# Design review: a nanobody against an HTH domain-containing protein

The target was an HTH domain-containing protein from Haloferacaceae.

Target sequence: MTRNRDEEGKFTELTTSESVLKILENSDDPVMTATEIADKLDVSRDTVGRKLAQLAEVDKVGRKEVGARSVVWWIK

Starting nanobody, numbered sequentially rather than by an antibody scheme: QLQLVESGGGLVQAGGSLRLSCTASGSTNTMGWFRQGPGKEREFVAVIDWKGDFTYYVDSVKGRFTISRDNAKNTLYLQMNSLKSEDTAVYYCAAKVSRDDEEQYWGKGTRVTVSS

This is the structural model for those sequences.
């Protein structure tokens, strides 16, 4: 079986999908933006965005566009 | 080029403790530990941010392993307690120098063998 995105993160990446989930779980706010998560983890927004997309594919986070260019995320 | 040198590996009996160190040749941002057991893919163990405010551990080591860092010495640590045979692996230090995750640097690894 070939690797999927979550398995690749577990093998080589310092920033894992589980780290992103922990930030969401520990947040005082009901939702967060990718930028807010990235600042807490001290990683790029692109890295967080990829992890959030992976988590959404397995239904572990919700996503909603708010306004013209903002997206918020929450743990399911 | 950032260089990472691990030390502290060795042979230890199950239930024992061992502390790994990783000295970096310069300043780093995020740092962490990975391991590769016999016949397995390399896997994530633990990560710590620059300030030490955020840590995360794979479930199999939670409560037994503690990641820490000393930025004055450019050194990352992994305290491993209550060691089990399944912890036998080559342990690798990894680090980023920037928020760009494409610039991850790796050490050569240090071997930990847990005997029963």
């Amino acid at each position: 079986m070939t690797r999927n995105r979550d398995e690749e993160g577990k093998f080589t990446e310092l920033t894992t999908s589980e780290s992103v989930l922990k930030i969401l779980e520990n947040s005082d706010d009901p939702v967060m933006t990718a930028t807010e998560i990235a600042d807490k983890l001290d990683v790029s927004r692109d890295t967080v965005g990829r992890k959030l997309a992976q988590l959404a594919e397995v239904d572990k986070v919700g996503r909603k566009e708010v306004g013209a260019r903002s997206v918020v995320w929450w743990i399911k | 080029q950032l260089q990472l040198v691990e030390s502290g590996g060795g042979l230890v009996q199950a239930g024992g403790s061992l502390r790994l160190s990783c000295t970096a040749s310069g300043s780093t941002n995020t740092m962490g530990w990975f391991r590769q057991g016999p016949g397995k893919e390399r896997e994530f163990v633990a990560v710590i941010d620059w300030k030490g405010d955020f840590t995360y551990y794979v479930d199999s080591v939670k409560g037994r392993f503690t990641i820490s860092r000393d930025n004055a010495k450019n050194t990352l640590y992994l305290q491993m307690n209550s060691l089990k045979s399944e912890d036998t692996a080559v342990y690798y230090c990894a680090a980023k120098v920037s928020r760009d995750d494409e610039e991850q640097y790796w050490g050569k690894g240090t071997r930990v063998t847990v005997s029963s």

Nothing was measured here; every structure and outcome is a computed prediction.

## Round 1: D101→S + Q104→L

The predicted verdict on the D101→S + Q104→L variant was a greatly impaired binder. In the starting design, binder D101 hydrogen-bonded to target T47 and formed a salt bridge with target R50, while binder Q104 hydrogen-bonded to the backbone of target T12 and L14. The variant could not be placed reliably on the target. Serine lacks the charge and leucine the amide, so both polar attachments may have failed. The starting design remained the incumbent.

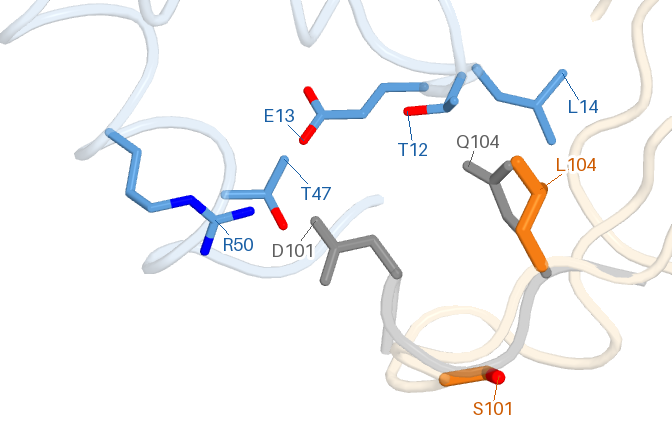
D101→S + Q104→L laid onto the earlier pose near target T12, L14, T47 and R50, with old side chains gray, new ones orange and target residues blue. In every panel, a dashed line is a polar contact in that particular model; some don't hold up in repeat predictions, and the text doesn't count them.

## Round 2: N29→R

The modelled interaction with the target benefited greatly from N29→R. Binder N29 had hydrogen-bonded to D42 in a target loop, and arginine made this a salt bridge. Binder W50 also settled against target D42, while binder R99 gave up its own salt bridge to it. A long, positive side chain at position 29 probably suited the carboxylate better than a short, neutral amide. This variant became the incumbent.

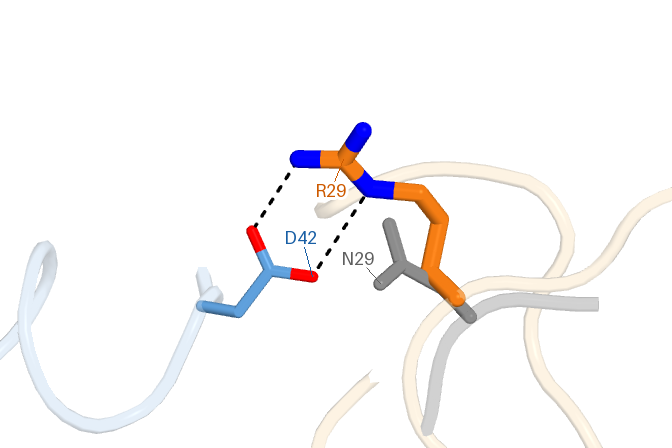
N29→R beside target D42.

## Round 3: D49→N + K96→R

Together, D49→N + K96→R increased the binder's predicted affinity. Binder D49 had only grazed target K40, L41 and D42, whereas asparagine hydrogen-bonded to the backbone of target K40 and removed a negative charge near target D42. Binder K96 had scarcely reached target L14 and T15; arginine lay against the first and hydrogen-bonded to the second. Either replacement could explain the gain, which came although binder W50 lost its contact with target D42. Both were carried forward.

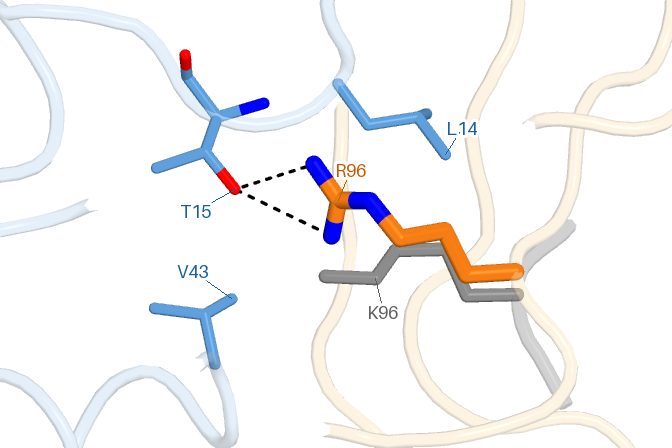
K96→R with target L14, T15 and V43.

## Round 4: V47→M + R99→H

For V47→M + R99→H, the computed verdict was an impaired binder. Binder V47 had rested against target L14, which methionine only brushed. Histidine at 99 kept the packing against target D42 and V43 and the main-chain hydrogen bond with target S44, but lost arginine's salt bridge to target D39 and its bond to the backbone of target V43. New polar contacts from binder T30, W50 and D53 to target L41, D42 and K40 apparently did not compensate. Neither replacement was kept.

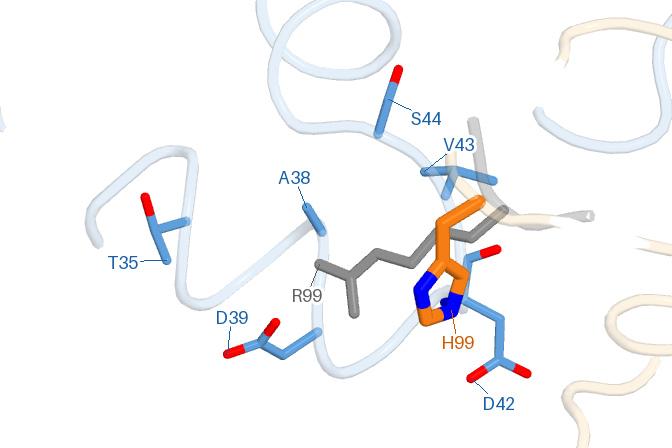
R99→H among target D39, D42, V43 and S44.

## Round 5: R99→T

The predicted interaction suffered with R99→T alone. Threonine still lay against target D42 and V43, but the salt bridge to target D39 and the hydrogen bonds to the backbone of target V43 and S44 disappeared. Taken with the histidine variant, this suggested that packing was not enough here and that arginine's reach and charge mattered. The incumbent kept R99.

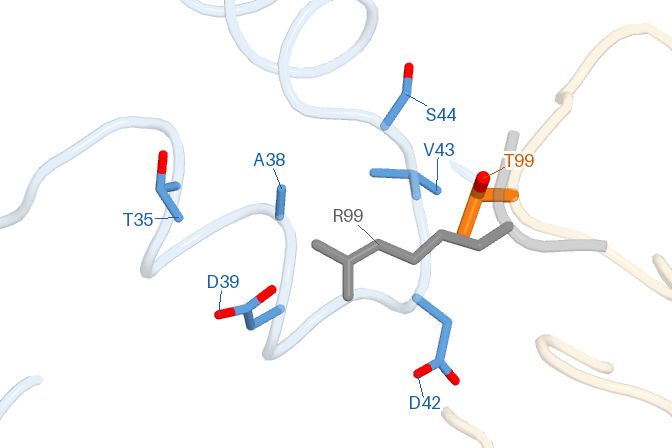
R99→T with target D39, D42, V43 and S44.

## Round 6: Q104→I

The Q104→I replacement sharply decreased predicted affinity. Isoleucine preserved the packing against target E13 and L14 but could not reproduce glutamine's hydrogen bonds to the backbone of target T12 and L14. Binder F34 and F44 also lost contact with target E13 and T16, respectively, while binder E41 paired with target K10 and binder W106 met target T2. The amide may have held this target loop in register along the nanobody. The incumbent stood.

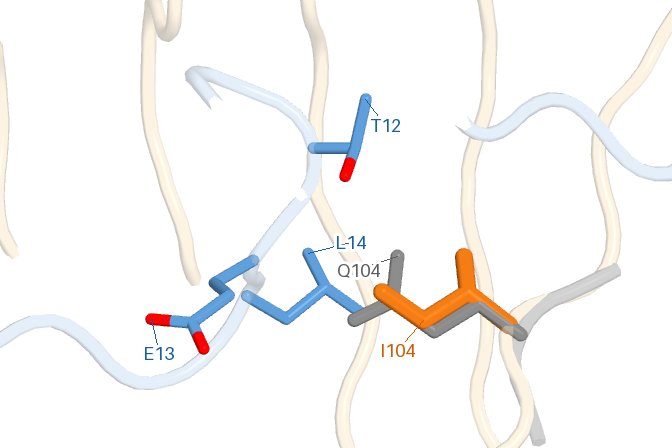
Q104→I beside target T12, E13 and L14.

## Round 7: N49→L + D101→T + E102→D

The prediction for N49→L + D101→T + E102→D was an improved binder. Leucine at 49 exchanged a hydrogen bond to the backbone of target K40 for hydrophobic packing against target L41. Binder D101 by now had no stable target contact, and threonine made none either. It was binder E102 that engaged target T47 and R50, and the shorter aspartate kept both the hydrogen bond and the salt bridge.

Binder R96 meanwhile left target L14 to pack against target V43 and bond to the backbone of target D42, and binder R99 lost its packing against target D39. The new nonpolar contact or the less flexible carboxylate may have helped, but no replacement was isolated. All three passed into the new incumbent.

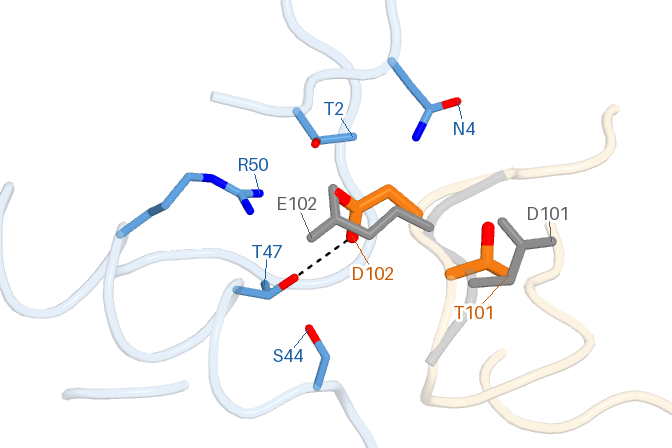
D101→T + E102→D near target S44, T47 and R50.

## Round 8: L49→N + Q104→A

The computed interaction suffered severely under L49→N + Q104→A. Asparagine traded the packing against target L41 back for the bond to the backbone of target K40. Alanine lost glutamine's hydrogen bonds and its packing, and only skimmed target T12. As in round 6, binder F34 and F44 parted from target E13 and T16, which pointed to position 104 without excluding a cost at 49. The incumbent was retained.

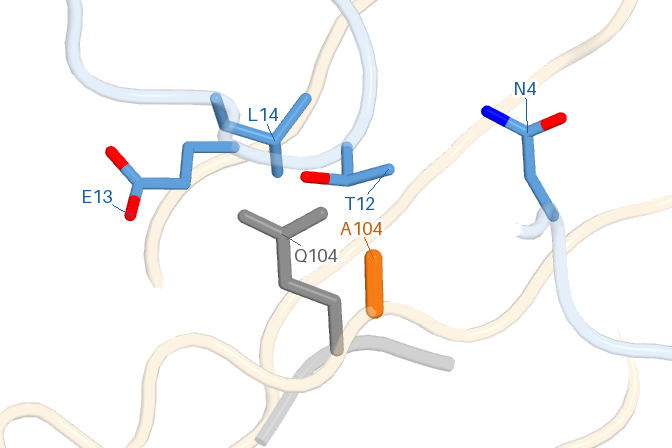
Q104→A near target T12, E13 and L14.

## Round 9: Y56→K + D102→Y

Combining Y56→K + D102→Y greatly lowered expected affinity. Binder Y56 had lain against E18 and K22 on a target helix, and binder D102 had held target T47 and R50. No dependable arrangement emerged for the variant. Lysine may have been repelled by target K22, and tyrosine at 102 could not supply a salt bridge to target R50, but their shares of the loss were unknown. Both were dropped.

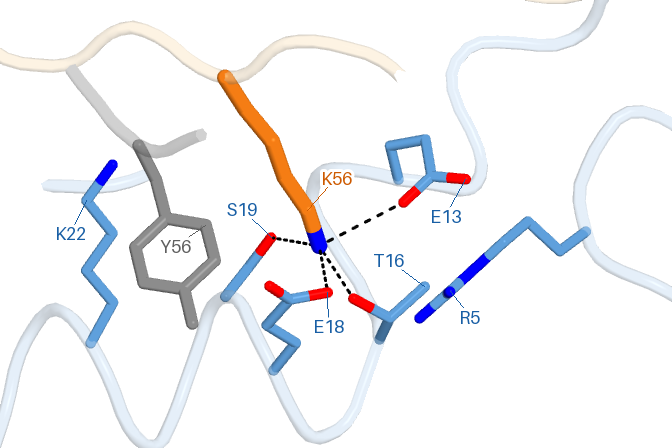
Y56→K near target E18, S19 and K22.

## Round 10: Y56→L

The Y56→L variant was predicted to be a roughly equivalent binder. Leucine kept the contact with target E18 and leaned on target S19 in place of K22. Elsewhere, binder F34 gained target F11 and binder F44 lost target T16. The aromatic ring therefore seemed dispensable when another sizeable nonpolar side chain covered the helix. With no clear gain, the incumbent kept Y56.

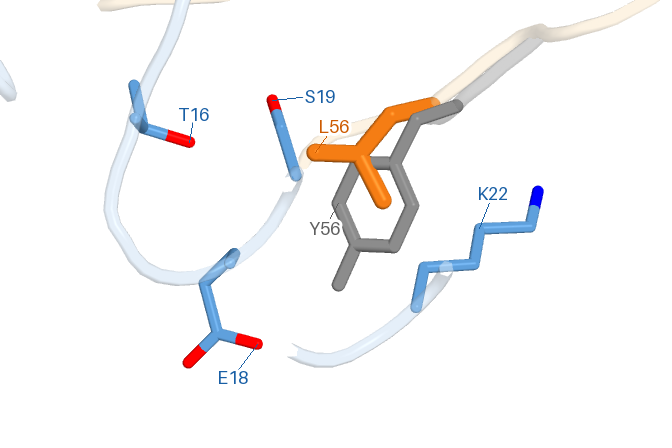
Y56→L with target T16, E18, S19 and K22.

## Round 11: F54→Y

The modelled interaction suffered with F54→Y. Binder F54 had nestled among target S19, K22, I23 and L41. Tyrosine stayed against the last three and replaced the packing on target S19 with a hydrogen bond to its backbone. That bond probably failed to repay the cost of stripping water from a hydroxyl in a partly hydrophobic site. Phenylalanine stayed.

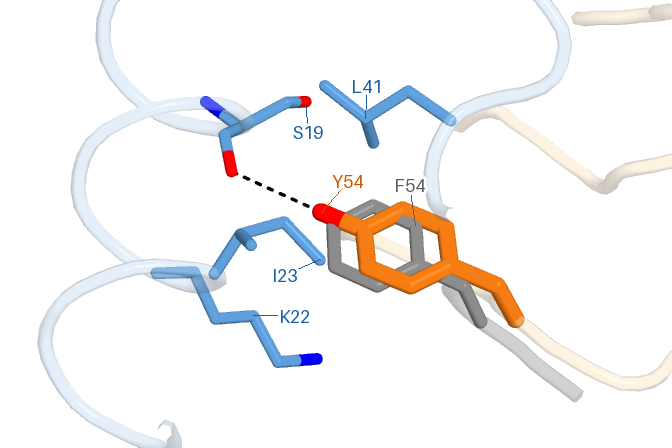
F54→Y among target S19, K22, I23 and L41.

## Round 12: T30→Y + L49→E

Predicted affinity fell steeply with T30→Y + L49→E. Binder T30 and L49 had packed against target L14 and L41, respectively, and the variant's position on the target was uncertain. Tyrosine may have been too bulky beside target L14, while glutamate would have put a negative charge against a leucine and near target D42. Either could have been responsible, and neither was adopted.

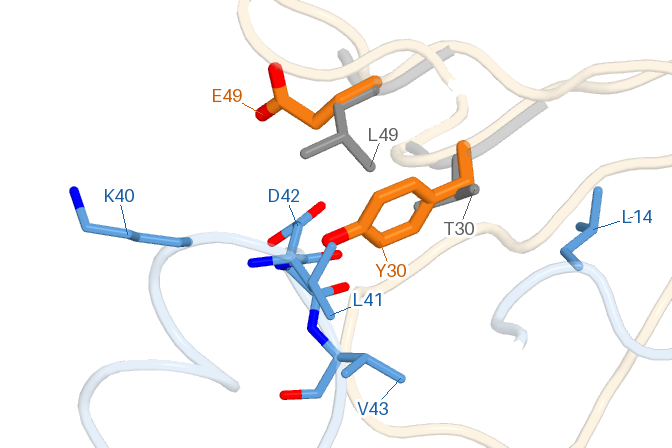
T30→Y + L49→E laid onto the earlier pose near target L14, L41 and D42.

## Round 13: Q104→L

The computed verdict on Q104→L alone was an impaired binder. Leucine still touched target L14 but lost the packing against target E13 and the hydrogen bonds to the target backbone. Binder A94 also left target L14, and binder R96 lost target T15 and V43. The missing amide was again the likely cause, though the contacts did not explain why leucine cost less than isoleucine had on the earlier incumbent. Q104 was retained.

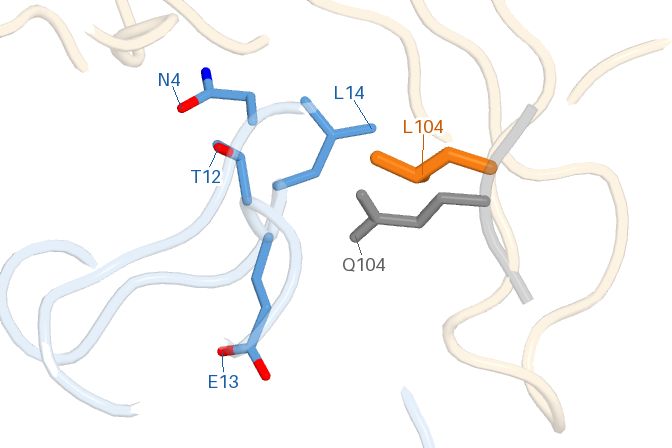
Q104→L beside target T12, E13 and L14.

## Round 14: R96→W

The predicted interaction suffered heavily from R96→W. Binder R96 had linked two target loops, hydrogen-bonding to T15 in one and to the D42 backbone in the other, where it also lay against V43. With tryptophan, no reliable complex was obtained. A rigid, bulky ring probably could match neither arginine's fit nor its several hydrogen-bond donors. The incumbent was unchanged.

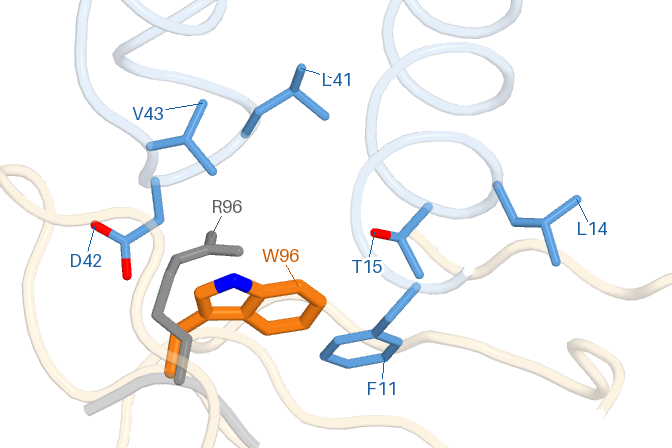
R96→W near target L14, T15, D42 and V43.

## Round 15: T30→S + L49→N + Q104→L

The T30→S + L49→N + Q104→L combination greatly decreased modelled affinity. Serine, lacking threonine's methyl group, made only glancing contact with target L14. Asparagine again swapped target L41 for the backbone of target K40, and leucine at 104 again lost the backbone bonds. Binder A94 and R96 released target L14 and T15, although binder D102 added packing against target T47. The drop exceeded that for Q104→L alone, implying a further cost from one or both of the other replacements. None was kept.

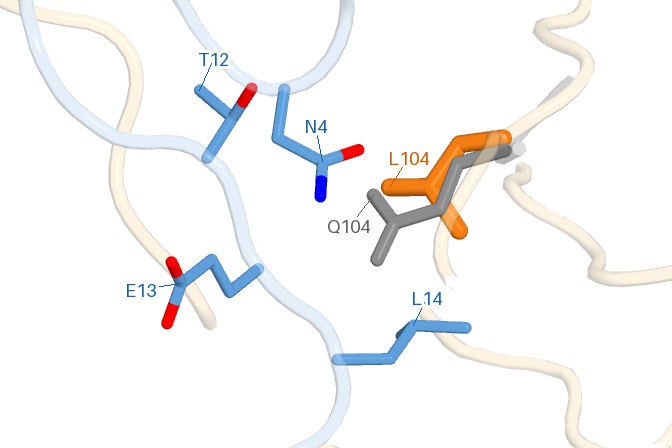
Q104→L with target N4, T12, E13 and L14.

## Round 16: M31→W + G32→L

The M31→W + G32→L variant was predicted to be a severely impaired binder. Binder M31 and G32 had been only marginally in contact with target L14, and the variant found no well-defined position. The added bulk may have crowded that leucine or disturbed the nanobody's own fold; the contacts could not distinguish these explanations. The incumbent stood.

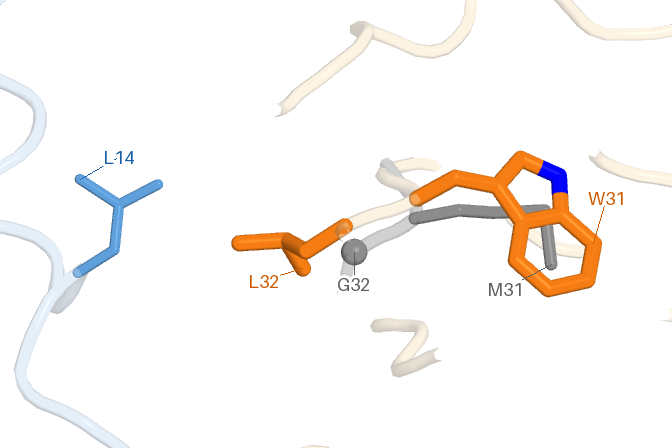
M31→W + G32→L near target L14.

## Round 17: T30→S + L49→N + F54→Y

The computed interaction suffered greatly with T30→S + L49→N + F54→Y. Serine loosened the contact with target L14, and asparagine gave up target L41 for the backbone of target K40. Tyrosine bonded to the backbone of target S19 but no longer packed against it or target K22. Binder Y56 picked up target S19, while binder R96 lost target D42 and V43. The result was poorer than for F54→Y alone, suggesting that nonpolar packing at 30, 49 or both mattered. The variant was set aside.

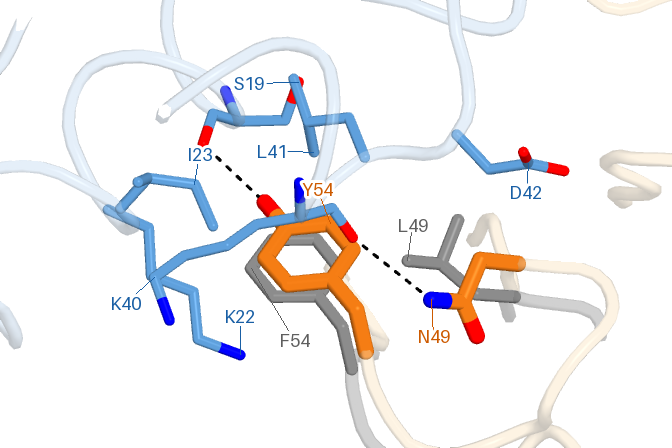
L49→N + F54→Y among target S19, K22, I23, K40 and L41.

## Round 18: M31→V + Y56→T + D102→M

Expected affinity decreased sharply with M31→V + Y56→T + D102→M. Valine at 31 remained at the fringe of target L14, and threonine at 56 still met target E18 and K22. Methionine at 102 made no lasting contact, forfeiting the hydrogen bond to target T47 and the salt bridge to target R50, and binder R96 lost target V43. The missing carboxylate was the most visible explanation, although it was not tested alone. The incumbent was retained.

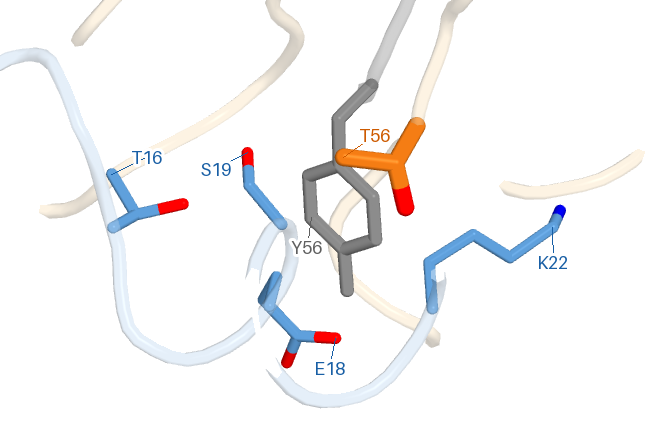
Y56→T beside target E18 and K22.

## The best design and what the target favored

The round 7 variant was the best overall, and was predicted to bind far better than the start. It carried N29→R + D49→L + K96→R + D101→T + E102→D, and its interface was modelled with confidence.

Final sequence: QLQLVESGGGLVQAGGSLRLSCTASGSTRTMGWFRQGPGKEREFVAVILWKGDFTYYVDSVKGRFTISRDNAKNTLYLQMNSLKSEDTAVYYCAARVSRDTDEQYWGKGTRVTVSS

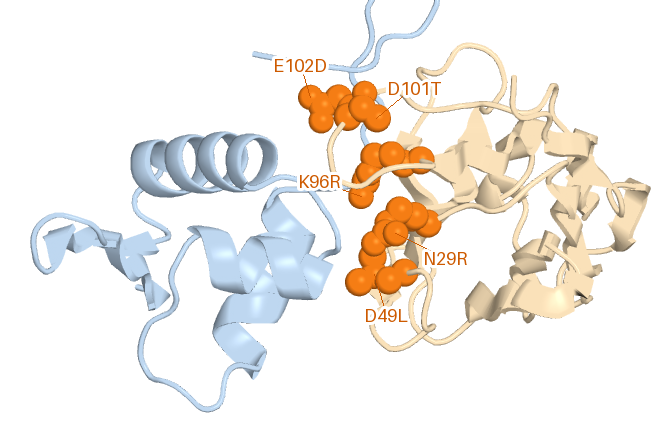
The whole final complex, with the target pale blue, the binder pale orange and side chains that differ from the start as orange spheres.

The predictions favored arginines around the target's acidic D39 to S44 stretch: binder R29 paired with target D42, R99 with target D39, and R96 bridging target T15 and the D42 backbone. They also favored glutamine at binder 104, bonded to the backbone of target T12 and L14, and phenylalanine at binder 54 against target I23 and L41. Single replacements supported each of these choices.

Evidence from combined replacements was less direct, but favored an acidic residue at binder 102 facing target T47 and R50, leucine at binder 49 against target L41, and compact residues such as binder T30, G32 and V47 around target L14. Binder position 56 accepted tyrosine or leucine about equally.

The predictions disfavored added bulk near target L14, nonpolar side chains at binder 104, and the loss of charge at binder 96, 99 or 102. They also argued against a hydroxyl on binder F54, even though it added a hydrogen bond.